Designing a Helical Minibinder for a DUF2267 Protein

A tryptophan stands out at the binding site of the DUF2267 domain-containing protein from Bradyrhizobium, on a largely helical surface where nonpolar side chains mix with acidic ones. The binder begins as a 71-residue design that lays two helices against this surface. All structures and binding outcomes here are computed predictions, with no measured affinities behind them.

Target sequence: MSDEQAWDATATADELVEALKPLFADQAPEVVGAVLGQLLAVMVAGHCPELRDEAMKLVIDMARDLVPVEVEQLIEQGRVGEEWRGTKQ

Starting binder: MEGLSKDEKYELKRHEAYRGKLARLFELQVETIKSLKEQLLKKGFTEEEAKEIIKEIYGNVAEAVLKEVFK

Backbone model:
Amino acid sequence: MSDEQAWDATATADELVEALKPLFADQAPEVVGAVLGQLLAVMVAGHCPELRDEAMKLVIDMARDLVPVEVEQLIEQGRVGEEWRGTKQ
Amino acid sequence: MEGLSKDEKYELKRHEAYRGKLARLFELQVETIKSLKEQLLKKGFTEEEAKEIIKEIYGNVAEAVLKEVFK
């Protein structure tokens, strides 16, 4: 996969995420969590048994790396204060 | 760094979180579908039949993945 292909995939993922946000807007947090868990499970189950742990880890690692990016976005938008970063993360 | 809009900085940070991982996800899908193709061929399906069965199982297999597996 080339760098250009990676940028195109990122742009596509961003578009899909923006399309999904209105669907979650009025849903309870526990429902959104269940949906995200099920979609991850469906994606991982589509892999050979021996590859599933790595596939799941890649997605979880992306999410782990994205959390601080999303926290900074909330601070930048003025929705929370700088204390939202925490000291243990 | 300097000179980037707030939206451009946010986009760059997301891209950095994906770095290398998208390419590896693509490779895992190719490996998975190659394994399934080999199992179907061993059962006596043709390559074309295997391709159609794989499409039925996954529904939306990216054409890039299919081209890599069936080239």

Binder helix 1 meets that tryptophan, target W7, along with target D14, L66, E70 and E76. Helix 2 covers target H47, L51, L58 and M62. All changes are made in the binder.

1. Y10F versus the starting design: the predicted advantage goes to the mutant. The helix 1 tyrosine touches target V69, E70 and Q73 and hydrogen bonds to E70. Phenylalanine, lacking the hydroxyl, lies against target E72, Q73 and E76. The gain may be indirect, since binder R14 adds bonds to target E70 and Q73, and binder H15 adds one to target T10. Y10F is carried forward.

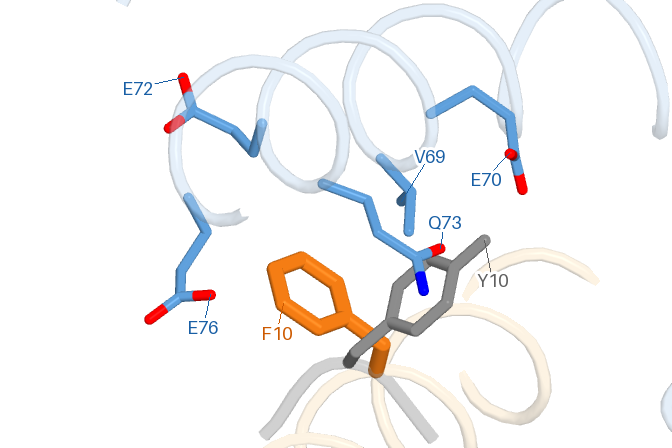
Y10F near target V69, E70, E72, Q73 and E76, with the old side chain gray, the new one orange and target residues blue. These views use one predicted model apiece and draw its polar contacts as dashes; some don't hold up in repeat predictions, and the text doesn't count them.

2. R14Q/L25N/L28K is predicted to be a far worse binder than the best design so far. The mutant cannot be placed reliably, so only the old contacts offer clues. Binder R14 forms salt bridges with target D14 and E70, while binder L25 and L28 cover a patch including target L51, A55, L58 and V59. Losing both charge pairing and nonpolar cover probably undermines the interface.

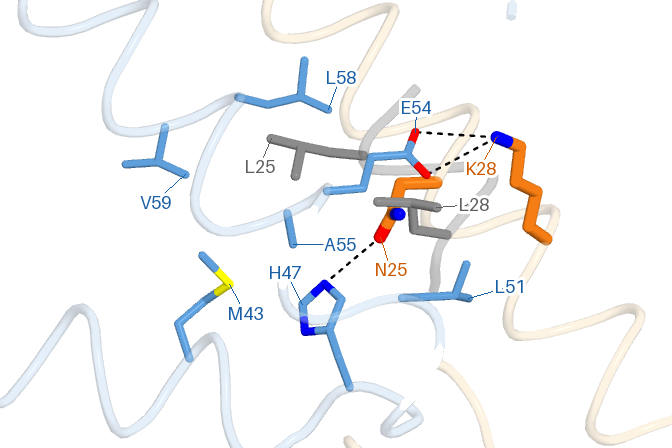
L25N and L28K with target L51, E54, A55, L58 and V59.

3. The modeled complex suggests that K6M/F10Y/L28F greatly loosens binding. Methionine still touches target E76 but cannot keep the lysine's salt bridge. Tyrosine recovers its hydrogen bond to target E70, while binder R14 loses its bonds to target E70 and Q73. Binder F28 retains the leucine's partners and adds target L58. The lost salt bridges are plausible causes, although no change is isolated.

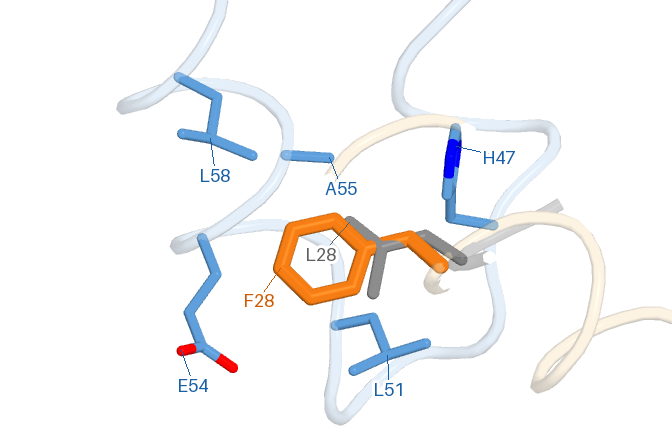
L28F beside target L51, E54, A55 and L58.

4. For Y18L/R24H/Q29H, the predicted outcome is a large loss of affinity. Binder Y18 spans target T10, M62 and L66, whereas the shorter leucine misses T10. Binder H24 trades a salt bridge with target E54 for a hydrogen bond, and position 29 stays marginal. Binder A17 and L25 also lose contacts, suggesting a poorer fit along both helices.

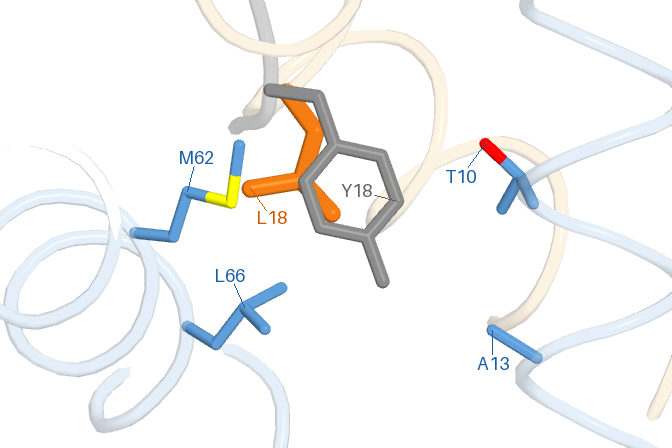
Y18L among target T10, A13, M62 and L66.

5. The model suggests that K6E/E11D/A23F leaves affinity lower than before. Binder E6 replaces a salt bridge to target E76 with a meeting of like charges. Binder D11 remains near the acidic target D14 but no longer rests on target W7 and A11, and binder R14 loses its bridge to D14. These costs probably outweigh the phenylalanine's added contact with target S2.

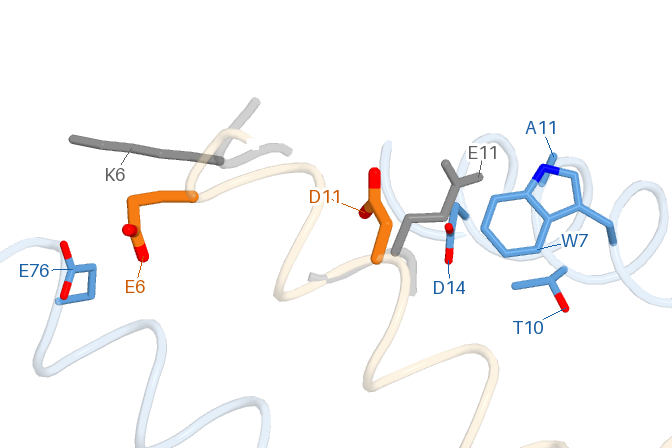
E11D and K6E with target W7, A11, D14 and E76.

6. In this model, F10P/A17L/E31K appears to leave the binder far worse at binding. Of the phenylalanine's partners, proline keeps only target Q73. Proline lacks a backbone amide hydrogen and may distort helix 1, which would explain why binder K6 leaves target E76 and binder E11 leaves target W7. Binder L17 keeps the alanine's contacts, while K31 only grazes target L51.

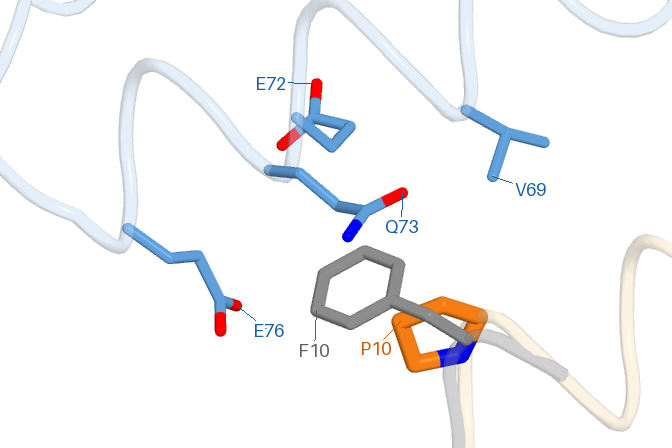
F10P near target V69, E72, Q73 and E76.

7. E11R/L12V/Q29M versus the best design so far: the computed advantage lies with the mutant. Binder E11 holds a negative charge near target D14. Arginine forms a salt bridge there instead and still lies against target W7 and A11. Valine preserves the leucine's contact with W7, and methionine settles onto target H47, which glutamine only brushes. Turning repulsion into attraction probably helps, but the gain belongs to the set, and all three changes are kept.

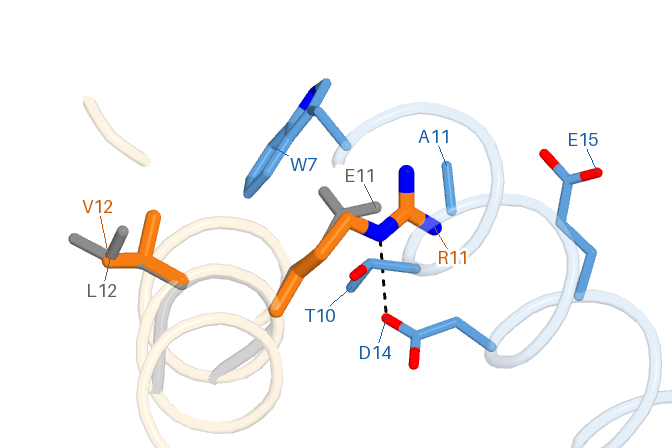
E11R and L12V with target W7, T10, A11 and D14.

8. F10L/L22W/F26R is expected to bind worse than the best design so far. Binder L22 touches target A6, while tryptophan also reaches target M1, A9 and M62 and hydrogen bonds to T10. However, binder L10 gives up target E72 and E76, binder R26 leaves target M1, and binder R14 loses its bond to target Q73. Richer contact at one position apparently fails to repay losses elsewhere.

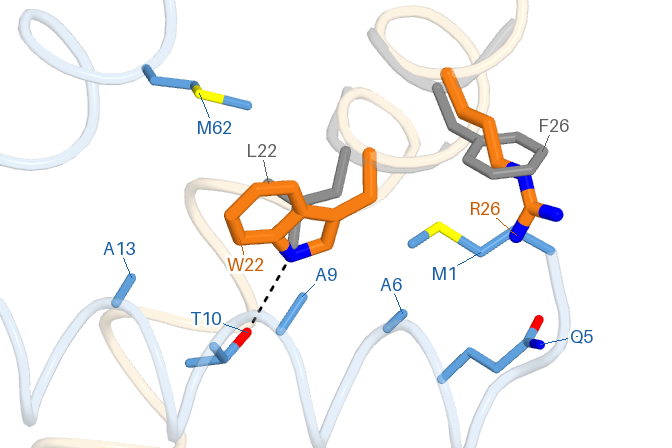
L22W and F26R with target M1, Q5, A6, A9, T10 and M62.

9. The modeled complex indicates that R14Y/R19H/K21W loosens binding sharply. Tyrosine exchanges the arginine's bonds to target D14, E70 and Q73 for contact with V69. Tryptophan forfeits the lysine's salt bridge to target D65, and binder R11 slips off target W7 and A11. Binder H19 gains a hydrogen bond to target D3, probably small compensation for removing two paired positive charges from an acidic site.

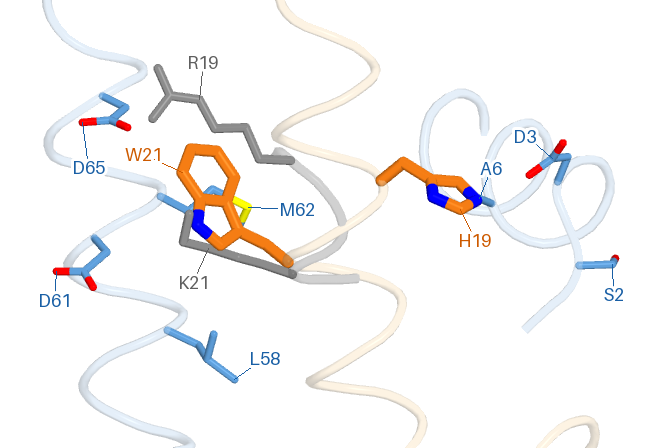
K21W and R19H with target D3, A6, M62 and D65.

10. The prediction for K6E/K13G/S35L is a loss of affinity. Glutamate again faces target E76 in place of a salt bridge. Glycine gives up most of the contact that binder K13 makes with target V69, and its flexibility may weaken the helix. Leucine makes firmer contact with target C48 than serine does, apparently without offsetting these costs.

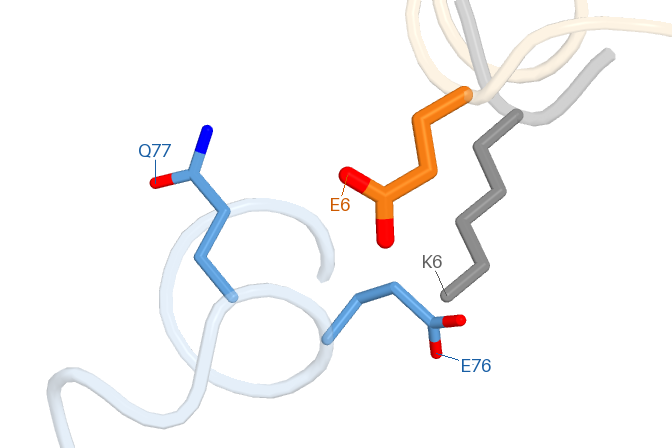
K6E beside target E76 and Q77.

11. According to the model, M29N leaves affinity lower than before. Methionine in helix 2 rests against target H47, whereas asparagine hydrogen bonds to it. This single change suggests that a long nonpolar side chain suits the spot better than a short polar one. An amide must shed water to bond at an interface, so a new hydrogen bond need not bring a net gain.

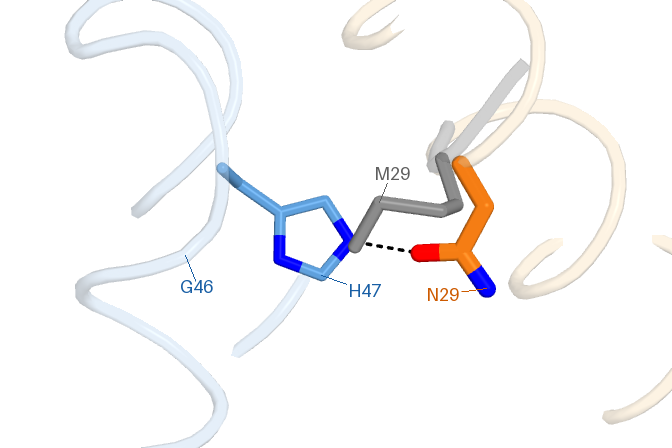
M29N beside target G46 and H47.

12. V12L/L25Y/L28D appears, in the model, to make the binder much worse. Position 12 touches target W7 either way. Binder Y25 keeps target L58 and V59 and adds H47 and A55, but brings bulk and a hydroxyl to a largely nonpolar patch. Binder D28 loses target A55 and sets a negative charge near target E54. As in mutant 2, the two leucines seem hard to replace, though their separate contributions are unknown.

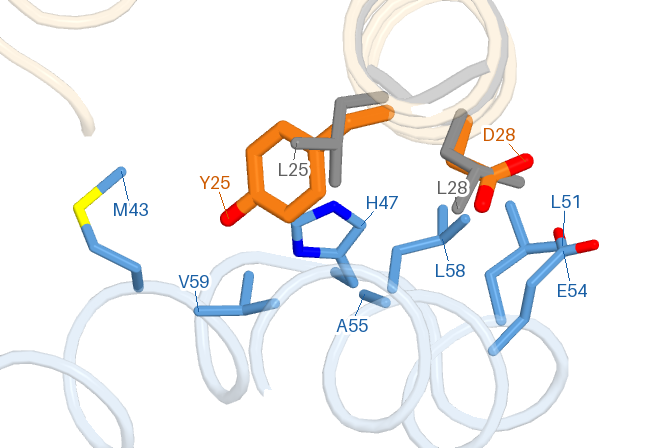
L25Y and L28D with target H47, L51, E54, A55, L58 and V59.

13. K21R/Q39E/Y58R versus the best design so far: prediction favors the mutant. Binder R21 keeps the lysine's salt bridge to target D65 and its contacts with target L58, D61 and M62. In a binder loop, R58 hydrogen bonds to the backbone of target G46, just as tyrosine does. Position 39 has no lasting contact in either form. These unchanged partners do not explain the gain. All three changes are carried forward.

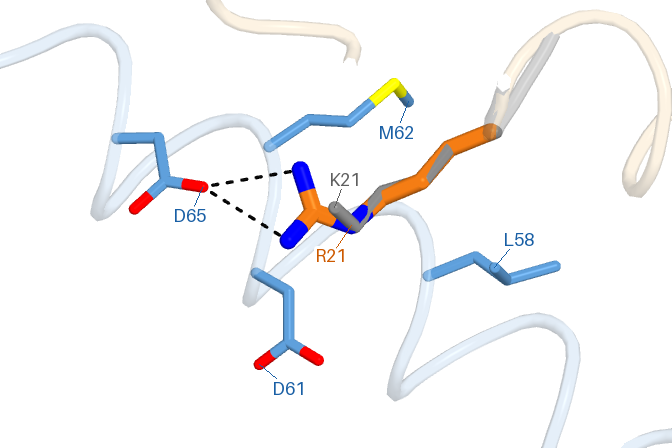
K21R with target L58, D61, M62 and D65.

14. A23M is predicted to bind about as well as the best design so far. Both side chains reach from helix 2 to target M1, and the longer one finds no new partner. A chain terminus is often mobile and may offer little reward for extra bulk. Alanine stays.

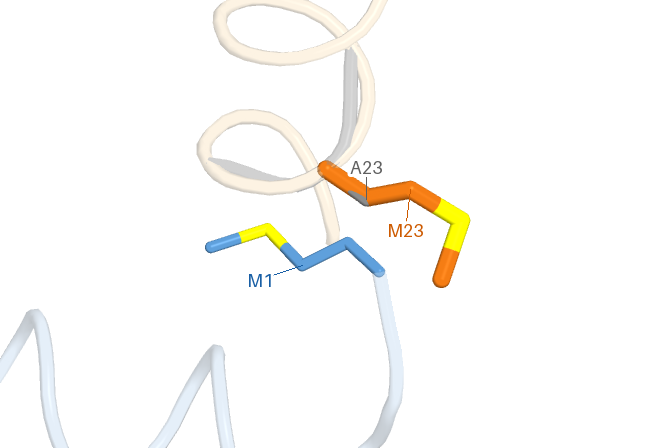
A23M beside target M1.

15. The modeled complex suggests that R21M loosens binding. Methionine preserves the contacts with target L58, D61 and M62 but cannot form the salt bridge to target D65, which binder A17 also stops touching. Binder L25 gains contact with target M62. Since most of the packing survives, the positive charge is probably what the mutant misses.

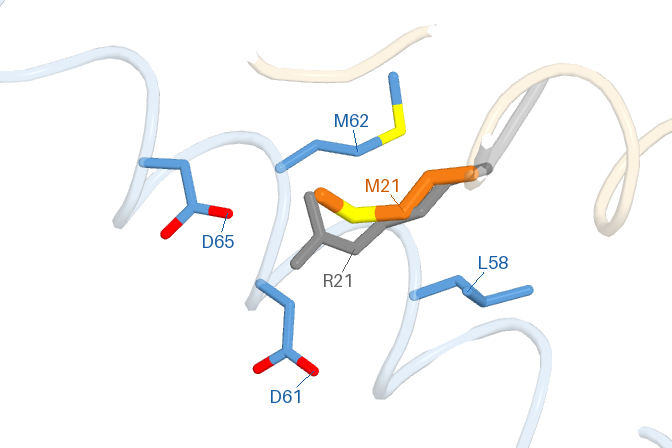
R21M with target L58, D61, M62 and D65.

16. For F10Y, the predicted outcome is essentially unchanged affinity. Tyrosine keeps target Q73 but loses E72 and E76, and binder K6 packs less against E76. Unlike the tyrosine in the starting design and mutant 3, this one does not bond to target E70, and binder R14 keeps its partners. The earlier benefit of phenylalanine therefore seems to depend on context. Binder F10 stays.

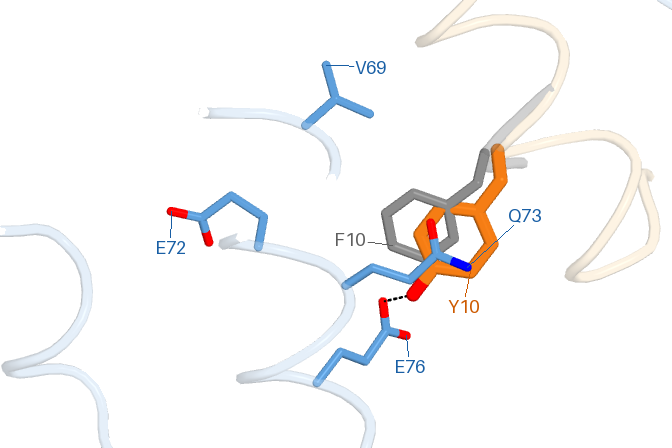
F10Y near target V69, E72, Q73 and E76.

17. The model suggests that R19H leaves affinity about where it was. Both residues sit in a binder loop and only skim target D65, so there is probably little to gain or lose. This also hints that the other two changes drive the loss in mutant 9, although the background differs. Arginine stays.

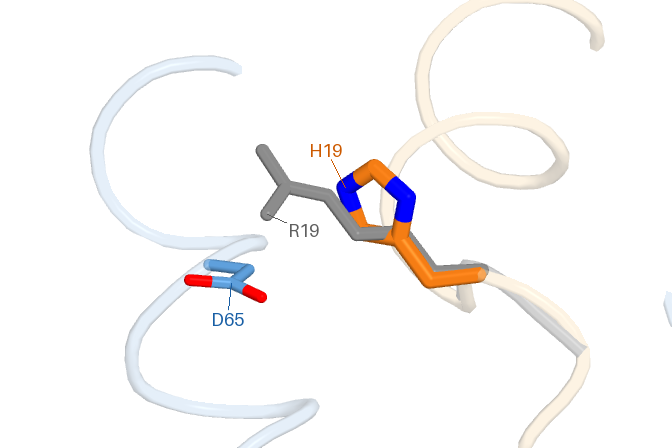
R19H near target D65.

18. In this model, R24E appears to leave the binder no better or worse. A salt bridge to target E54 becomes a like-charge pairing, while contact with target L58 persists and binder R11 exchanges target W7 for T10. The contacts do not explain this tolerance, though water may screen the charges. The change is not kept.

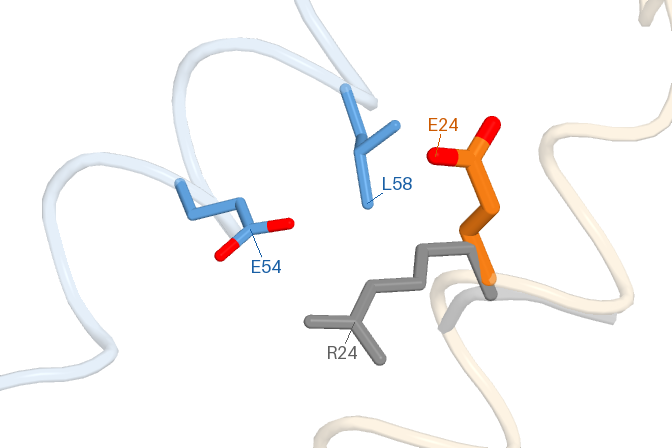
R24E beside target E54 and L58.

19. R11D/R14N/A23F versus the best design so far: the mutant is at a large predicted disadvantage. Neither binder D11 nor N14 holds a lasting contact, so the salt bridges to target D14 and E70 disappear. Binder K6 also loses its bridge to target E76, and binder V12 leaves target W7. Position 23 still touches target M1, so the loss probably arises along helix 1.

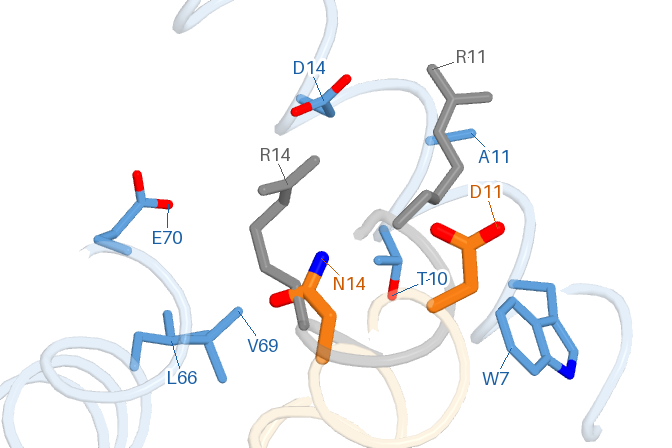
R14N and R11D with target W7, A11, D14, L66 and E70.

The best design overall is mutant 13, which carries Y10F/E11R/L12V/K21R/Q29M/Q39E/Y58R and is predicted to bind far better than the starting design, with a confidently modeled interface.

Final binder: MEGLSKDEKFRVKRHEAYRGRLARLFELMVETIKSLKEELLKKGFTEEEAKEIIKEIRGNVAEAVLKEVFK

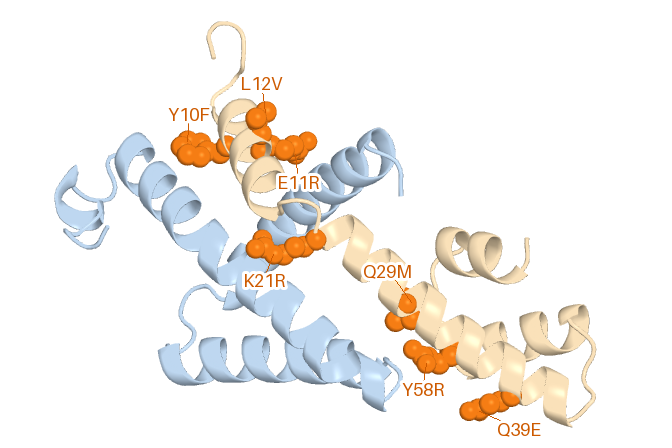
The final complex, with the target pale blue, the binder pale orange and side chains that differ from the start as orange spheres.

The predictions favor a binder that meets this target's acids with long, positively charged side chains: K6 for target E76, R11 for target D14, R14 for target D14 and E70, and R21 for target D65. Of these, only position 21 is tested alone. Not every salt bridge matters equally, since binder position 24 tolerates charge reversal.

They also favor nonpolar cover from helix 2, with binder L25 and L28 over target L51, A55, L58 and V59, and binder M29 against target H47. On helix 1, the favored design has an aromatic ring at position 10, Y18 spanning target T10, M62 and L66, and R11, V12 and H15 gathered around target W7. The substitutions to avoid, judging mostly from combined changes, are acids at binder positions 6, 11 and 28, uncharged residues at 14 and 21, polar replacements at 25, 28 and 29, and proline or glycine within helix 1.